An isoleucine on a loop between two strands lay at the centre of the site where the starting nanobody met its target, a DUF7448 domain-containing protein. All structures and outcomes here were computational predictions, and none was measured in an experiment.

Target sequence: MRRNRMYRWHNDDFEFEGLVGKTFTRVDKKGSDELVFYDTDGEIYVMYHEQDCCESVYIEDIDGDLEDLLHSPVLMAEEVRQEGKDSDWGTSTWTFYKIATIKGTVTLRWLGESNGYYSESVDFVRVTNEDDKRSYQENN

Starting nanobody: QLQLVESGGGLVQAGGSMRLSCAASGSLINEVVGWHRQAPGKQRELVAAILNEIIYYDDSVKGRFTISRDNTKNTVYLQMNSLKVEDTAVYYCARREFGDPLTYYWGQGTQVTVSS

Structure prediction before any mutation:
């Protein structure tokens, strides 16, 4: 049995700001590599990086309590991207997400680093592929 | 500076009702006002919150407690019905600016004791 793999182009790119009004029942952090949001309508949203080659893109910090995002509608969701400092090893990009319910605010900070030739961006998708959706529904 | 004054606490029998008030020295428009409670030996927990017309209740109080606001008096109320012994706690009113809550402003707290 082959393991399921998610690809960004098999699913729908989703604007992070589109989370406003949604209510989550579960938010999973999988290492520093992804966050998975499950809403009350059974939709699944994944924040991750589609690896190209030799870049490093990961969750560098989370400020706030992810539990504050659950069981109450999202009132604010914003994404801000900022170029980081160049180094001897290449370039970097910071991506900040701010998301809030009436319960609290969570700020996510992603760091992308590369030799300047690979994507340092964060991907955010709504899972529409049925195999991918089944995989996230069964992976606890 | 900014002040929050709670009132309305006291002793009540299980099944009874009580209303808490939180009066603010300034406008609460666009501010999150929450009622938190802390029982002996437990962590302070959010019970209910209001931001303009948006309301949150913890599951433990949903259907029994009602939060409301009077903007002309800059006052937030917590109506507590069908009180249980487990509702016994010090109740704190707190406010914060939505979206960037660097600082909570806390009241002094009011004791609510529910006897069986």

With each chain numbered sequentially, not by an antibody scheme, that isoleucine was target I102. Each step mutated the current lead, the best design up to that point.

## Step 1: F98Y and G99Q

In the binder's CDR3, F98 rested on target L75, M76 and A100, while the G99 backbone hydrogen-bonded to target K98. Together, F98Y and G99Q underperformed the start in silico. No reliable pose emerged. A hydroxyl on a greasy patch or a less flexible backbone could have been responsible.

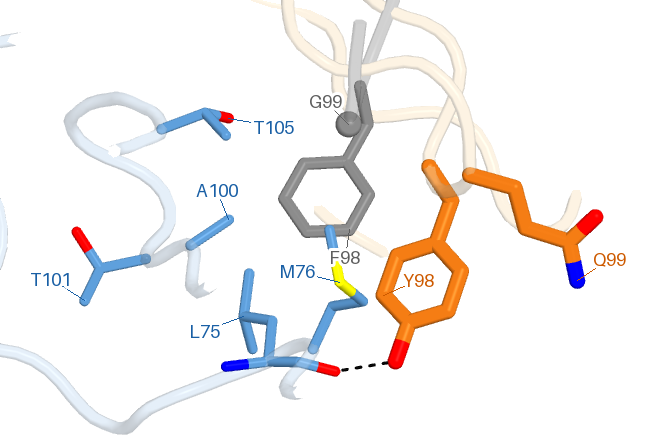
F98Y and G99Q, with old side chains gray, new ones orange, and target residues including L75, M76 and A100 blue. Here and below, any dashes link polar atoms that lie close in one sampled model; the discussion ignores those that don't recur across predictions.

## Step 2: A49W

A49W put the largest side chain in place of a CDR2 alanine that touched target I102. It was predicted to be harmful. The binder could not be placed with confidence, probably because an indole did not fit where a methyl had.

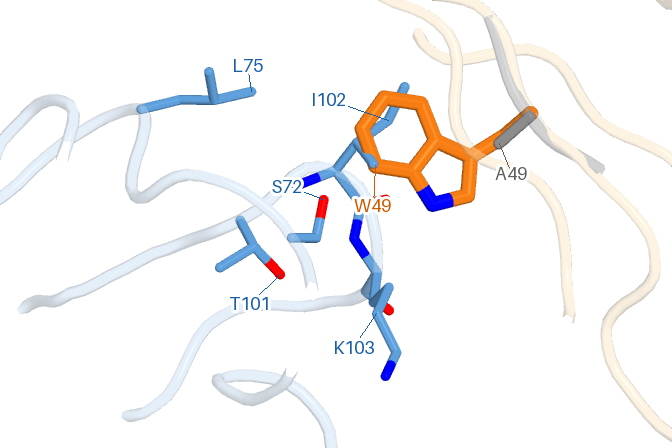
A49W laid onto the earlier pose, near target L75, I102 and K103.

## Step 3: I50T and Y56V

Also in CDR2, I50 grazed target I102, and Y56 lay against target I102 and K103. The variant carrying I50T and Y56V underperformed in silico, and its pose was uncertain. Losing the broad tyrosine ring was a plausible cause, though I50T may have contributed.

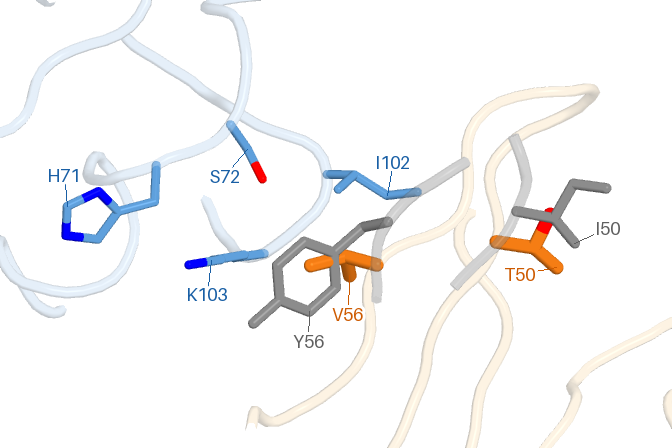
Y56V and I50T beside target S72, I102 and K103.

## Step 4: R96W

R96W replaced a CDR3 arginine that hydrogen-bonded to the backbone of target I102. The prediction was that it did harm. No convincing complex formed, suggesting that a rigid, bulky ring was hard to accommodate beside this loop.

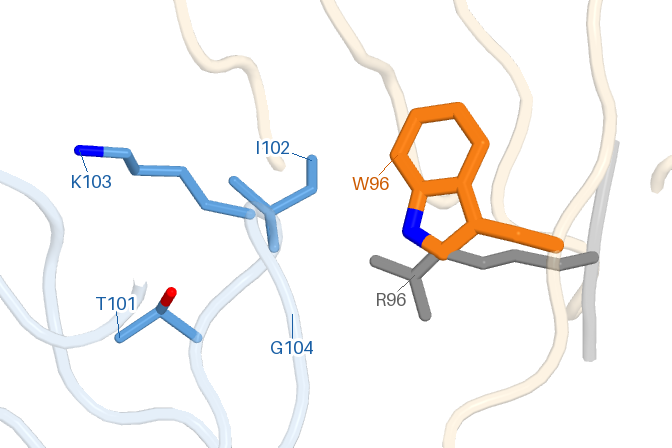
R96W laid onto the earlier pose, beside target T101 through G104.

## Step 5: L51V

L51V shortened a CDR2 leucine that leaned on target I102. It underperformed in silico, leaving the start as the current lead. The pose became unreliable, perhaps because valine lacked the reach to meet the target.

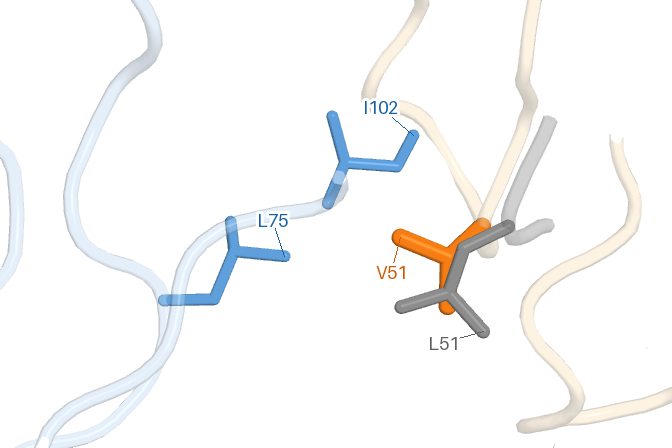
L51V with target L75 and I102.

## Step 6: P101G

P101G removed a CDR3 proline that sat against target T105. It was predicted to be helpful and was carried forward. Glycine only brushed T105, so contacts did not explain the gain; a freer backbone may have let the loop settle better.

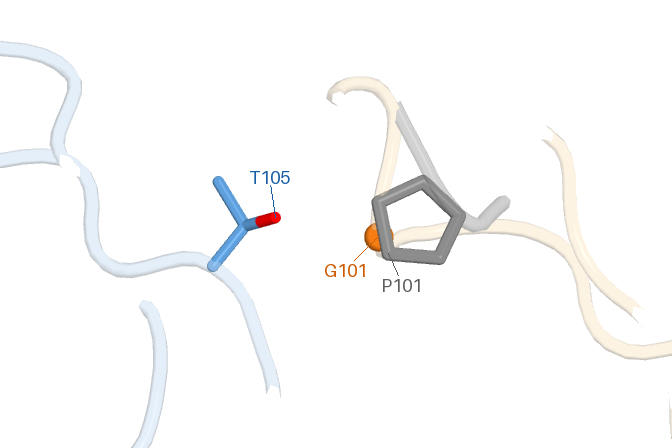
P101G next to target T105.

## Step 7: R96Q and F98W

R96Q and F98W altered both the arginine bonded to the target I102 backbone and the phenylalanine covering target L75, M76 and A100. The pair underperformed the current lead by a wide margin in silico, with no dependable pose. A lost hydrogen bond, an oversized ring or both could have accounted for it.

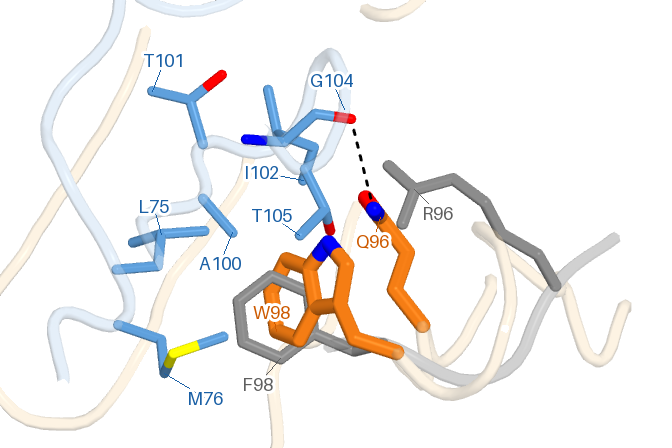
F98W and R96Q near target L75, M76, A100 and I102.

## Step 8: F98H

F98H changed only the binder ring lying on target L75, M76 and A100. This was predicted to be very harmful. The binder had no settled position, and the likely reason was that polar imidazole made a poor partner for those nonpolar side chains.

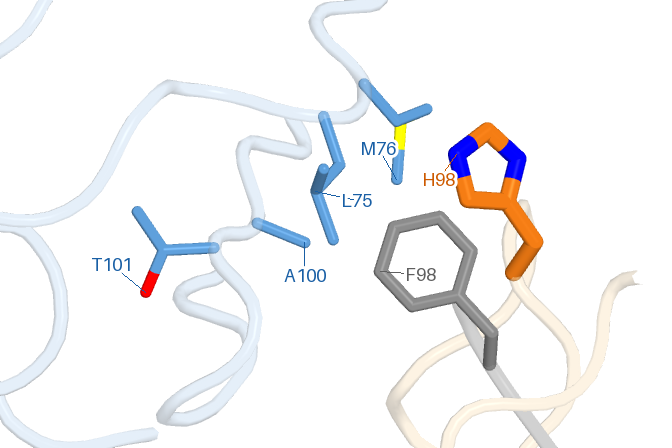
F98H facing target L75, M76 and A100.

## Step 9: R96K

R96K kept a positive charge where the binder's arginine bonded to the target I102 backbone. The variant underperformed in silico. Lysine lay against I102 without that bond, and the pose shifted: binder L46 moved from target K103 to I102, binder L51 moved from I102 to L75, and binder I54 reached P73. A charge seemed to be of little use without the hydrogen bond.

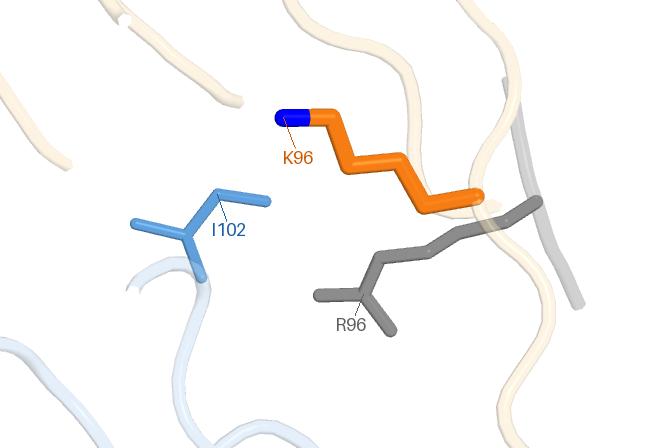
R96K at target I102, with the old binder laid onto the new pose.

## Step 10: R96I

R96I exchanged the same hydrogen-bonding arginine for a branched hydrocarbon. It outperformed the current lead in silico and replaced it. Isoleucine packed against target I102, and the pose shifted again. Binder L46 and L51 switched partners as in step 9, while binder V32 gained contact with target L75 and binder I54 lost it. Since lysine had produced a similar shift, the advantage probably came from a compact, uncharged side chain against I102.

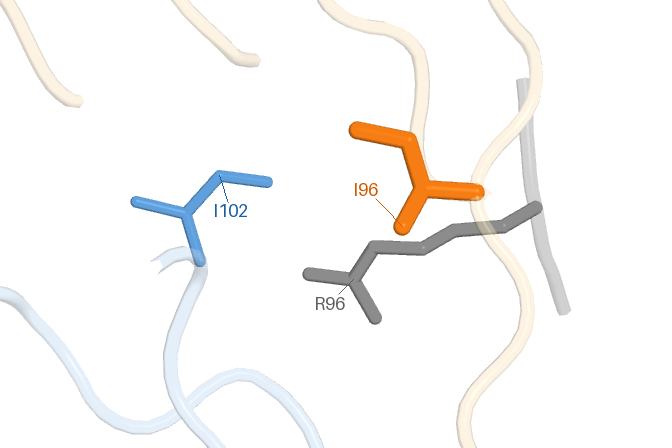
R96I at target I102, with the old binder laid onto the new pose.

## Step 11: I54W

In the shifted pose, I54 of CDR2 nestled against target V20, G21 and P73. I54W was predicted to be strongly harmful. It gave no trustworthy pose, presumably because these loops left too little room for tryptophan.

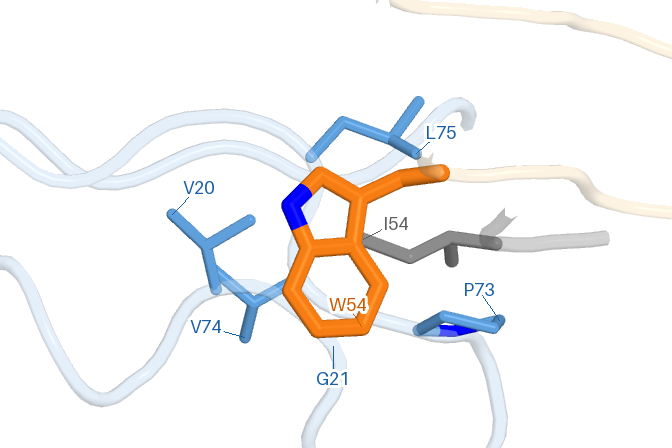
I54W near target V20, G21 and P73.

## Step 12: Y56L and L102W

Binder Y56 now touched target S72, P73 and I102, and the binder's own L102, in CDR3, touched target I102 and G104. Y56L with L102W underperformed badly in silico. L56 met target P73, L75 and I102, while W102 spread over target T101 through G104 and hydrogen-bonded to T105. Binder I96, however, lost target I102. The tryptophan may have pried it away, although neither mutation was tried alone.

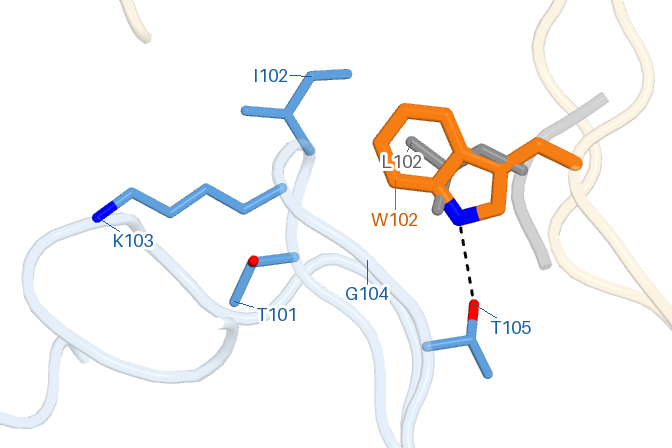
L102W along target T101 through T105.

## Step 13: I54T and F98L

I54T changed the binder residue on target V20, G21 and P73, and F98L the one on target L75, M76 and A100. The combination was predicted to be harmful. T54 let go of V20 and L98 of A100, though the binder's G99 backbone gained a hydrogen bond to target T105. Lost nonpolar contact may have outweighed that bond.

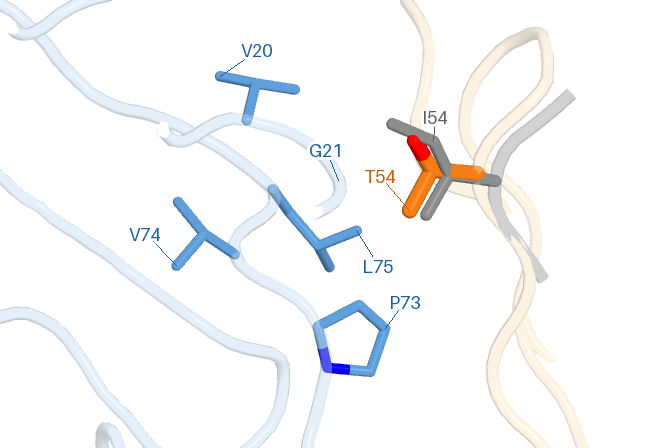
I54T near target V20, G21 and P73.

## Step 14: I55V and F98L

F98L, on the same target patch, was next paired with I55V, at a CDR2 residue that skimmed target P73. This pair outperformed the current lead in silico, and both mutations were kept. V55 remained peripheral, L98 held target L75 and M76, and the bond from binder G99 to target T105 reappeared. The comparison pointed to I54T as the liability in step 13, but did not isolate the source of this gain.

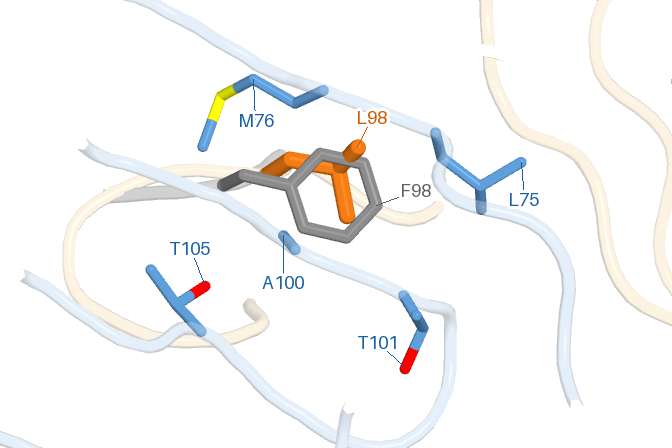
F98L with target L75, M76, A100 and T105.

## Step 15: L98G

L98G stripped away the binder side chain covering target L75 and M76. A large harmful effect was predicted. The complex lost its definition, as expected if that hydrophobic contact anchored CDR3.

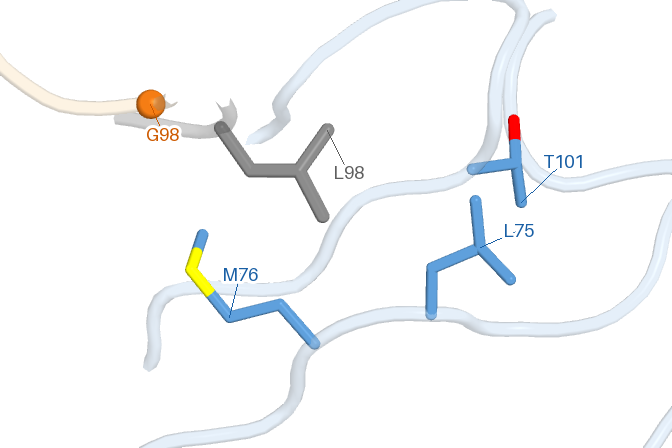
L98G laid onto the earlier pose, by target L75 and M76.

## Step 16: Y56E

Y56E put an acid in place of the binder ring on target S72, P73 and I102. Predicted to be helpful, it joined the current lead. Glutamate stayed against P73 and I102 and added a hydrogen bond to S72. Its methylenes apparently supplied enough packing while its carboxylate suited the polar edge of the site.

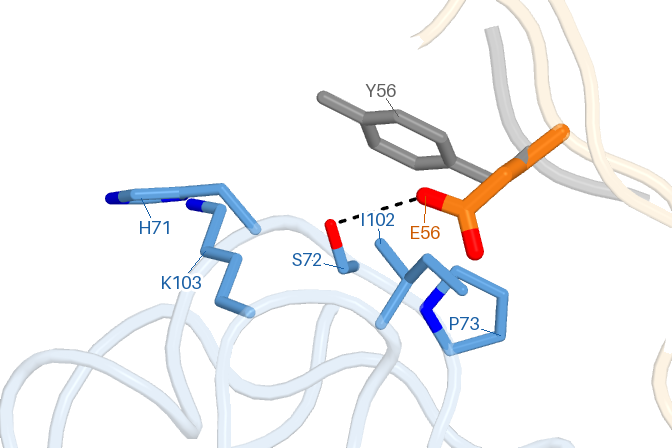
Y56E beside target S72, P73 and I102.

## Step 17: L98N

L98N swapped the binder leucine on target L75 and M76 for an amide of similar size. In silico it underperformed severely, yielding no credible pose. As with histidine, polarity seemed to be the problem.

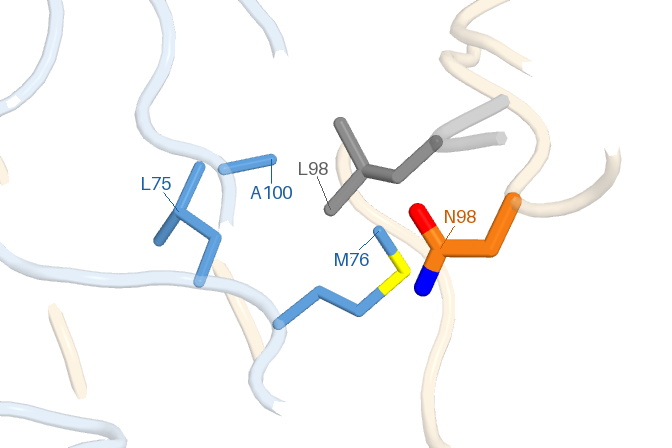
L98N laid onto the earlier pose, by target L75, M76 and A100.

## Step 18: V32P

V32P replaced the CDR1 valine resting on target L75. It was predicted to be highly harmful. Proline made no consistent target contact, and binder E56 slipped off target I102, hinting at a backbone distortion felt beyond CDR1.

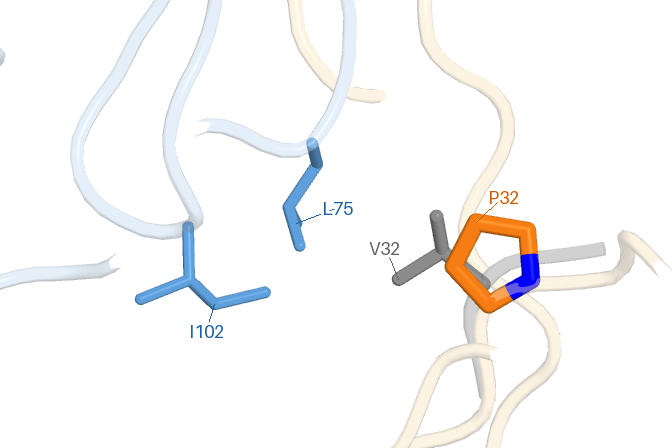
V32P with target L75 and I102.

## The resulting design

The best design came from step 16 and carried I55V, Y56E, R96I, F98L and P101G. It far outperformed the start in silico, with a confidently predicted interface.

Final nanobody: QLQLVESGGGLVQAGGSMRLSCAASGSLINEVVGWHRQAPGKQRELVAAILNEIVEYDDSVKGRFTISRDNTKNTVYLQMNSLKVEDTAVYYCARIELGDGLTYYWGQGTQVTVSS

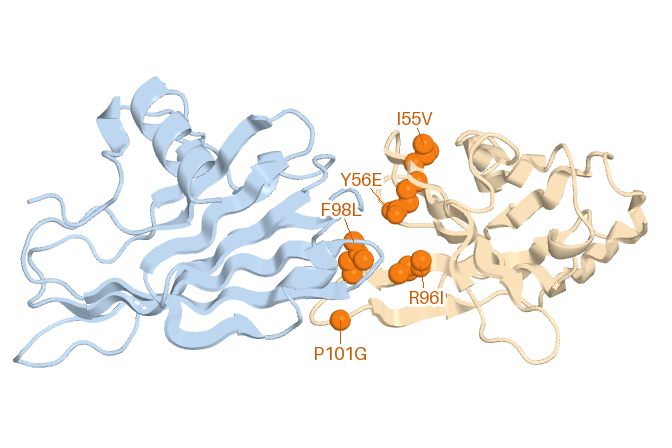
The whole final complex, with the target pale blue, the binder pale orange and side chains that differ from the start as orange spheres.

## What the target wanted

The predictions favored modestly sized aliphatic side chains around the target's hydrophobic residues. Binder L46, A49, I96 and L102 surrounded target I102. Binder V32, L51 and L98 covered target L75, with L98 also reaching M76, and binder I54 lay on target V20, G21 and P73. Position 98 did best with leucine or phenylalanine.

Polar groups were favored at the rim, where they had partners: binder E56 with target S72, the binder G99 backbone with target T105, and binder D100 in a salt bridge with target K98. Glycine was preferred to proline at binder position 101.

On the binder, the predictions argued against tryptophan at 49, 54 or 96, lysine at 96, a polar or absent side chain at 98, shortening L51 to valine, and proline at 32.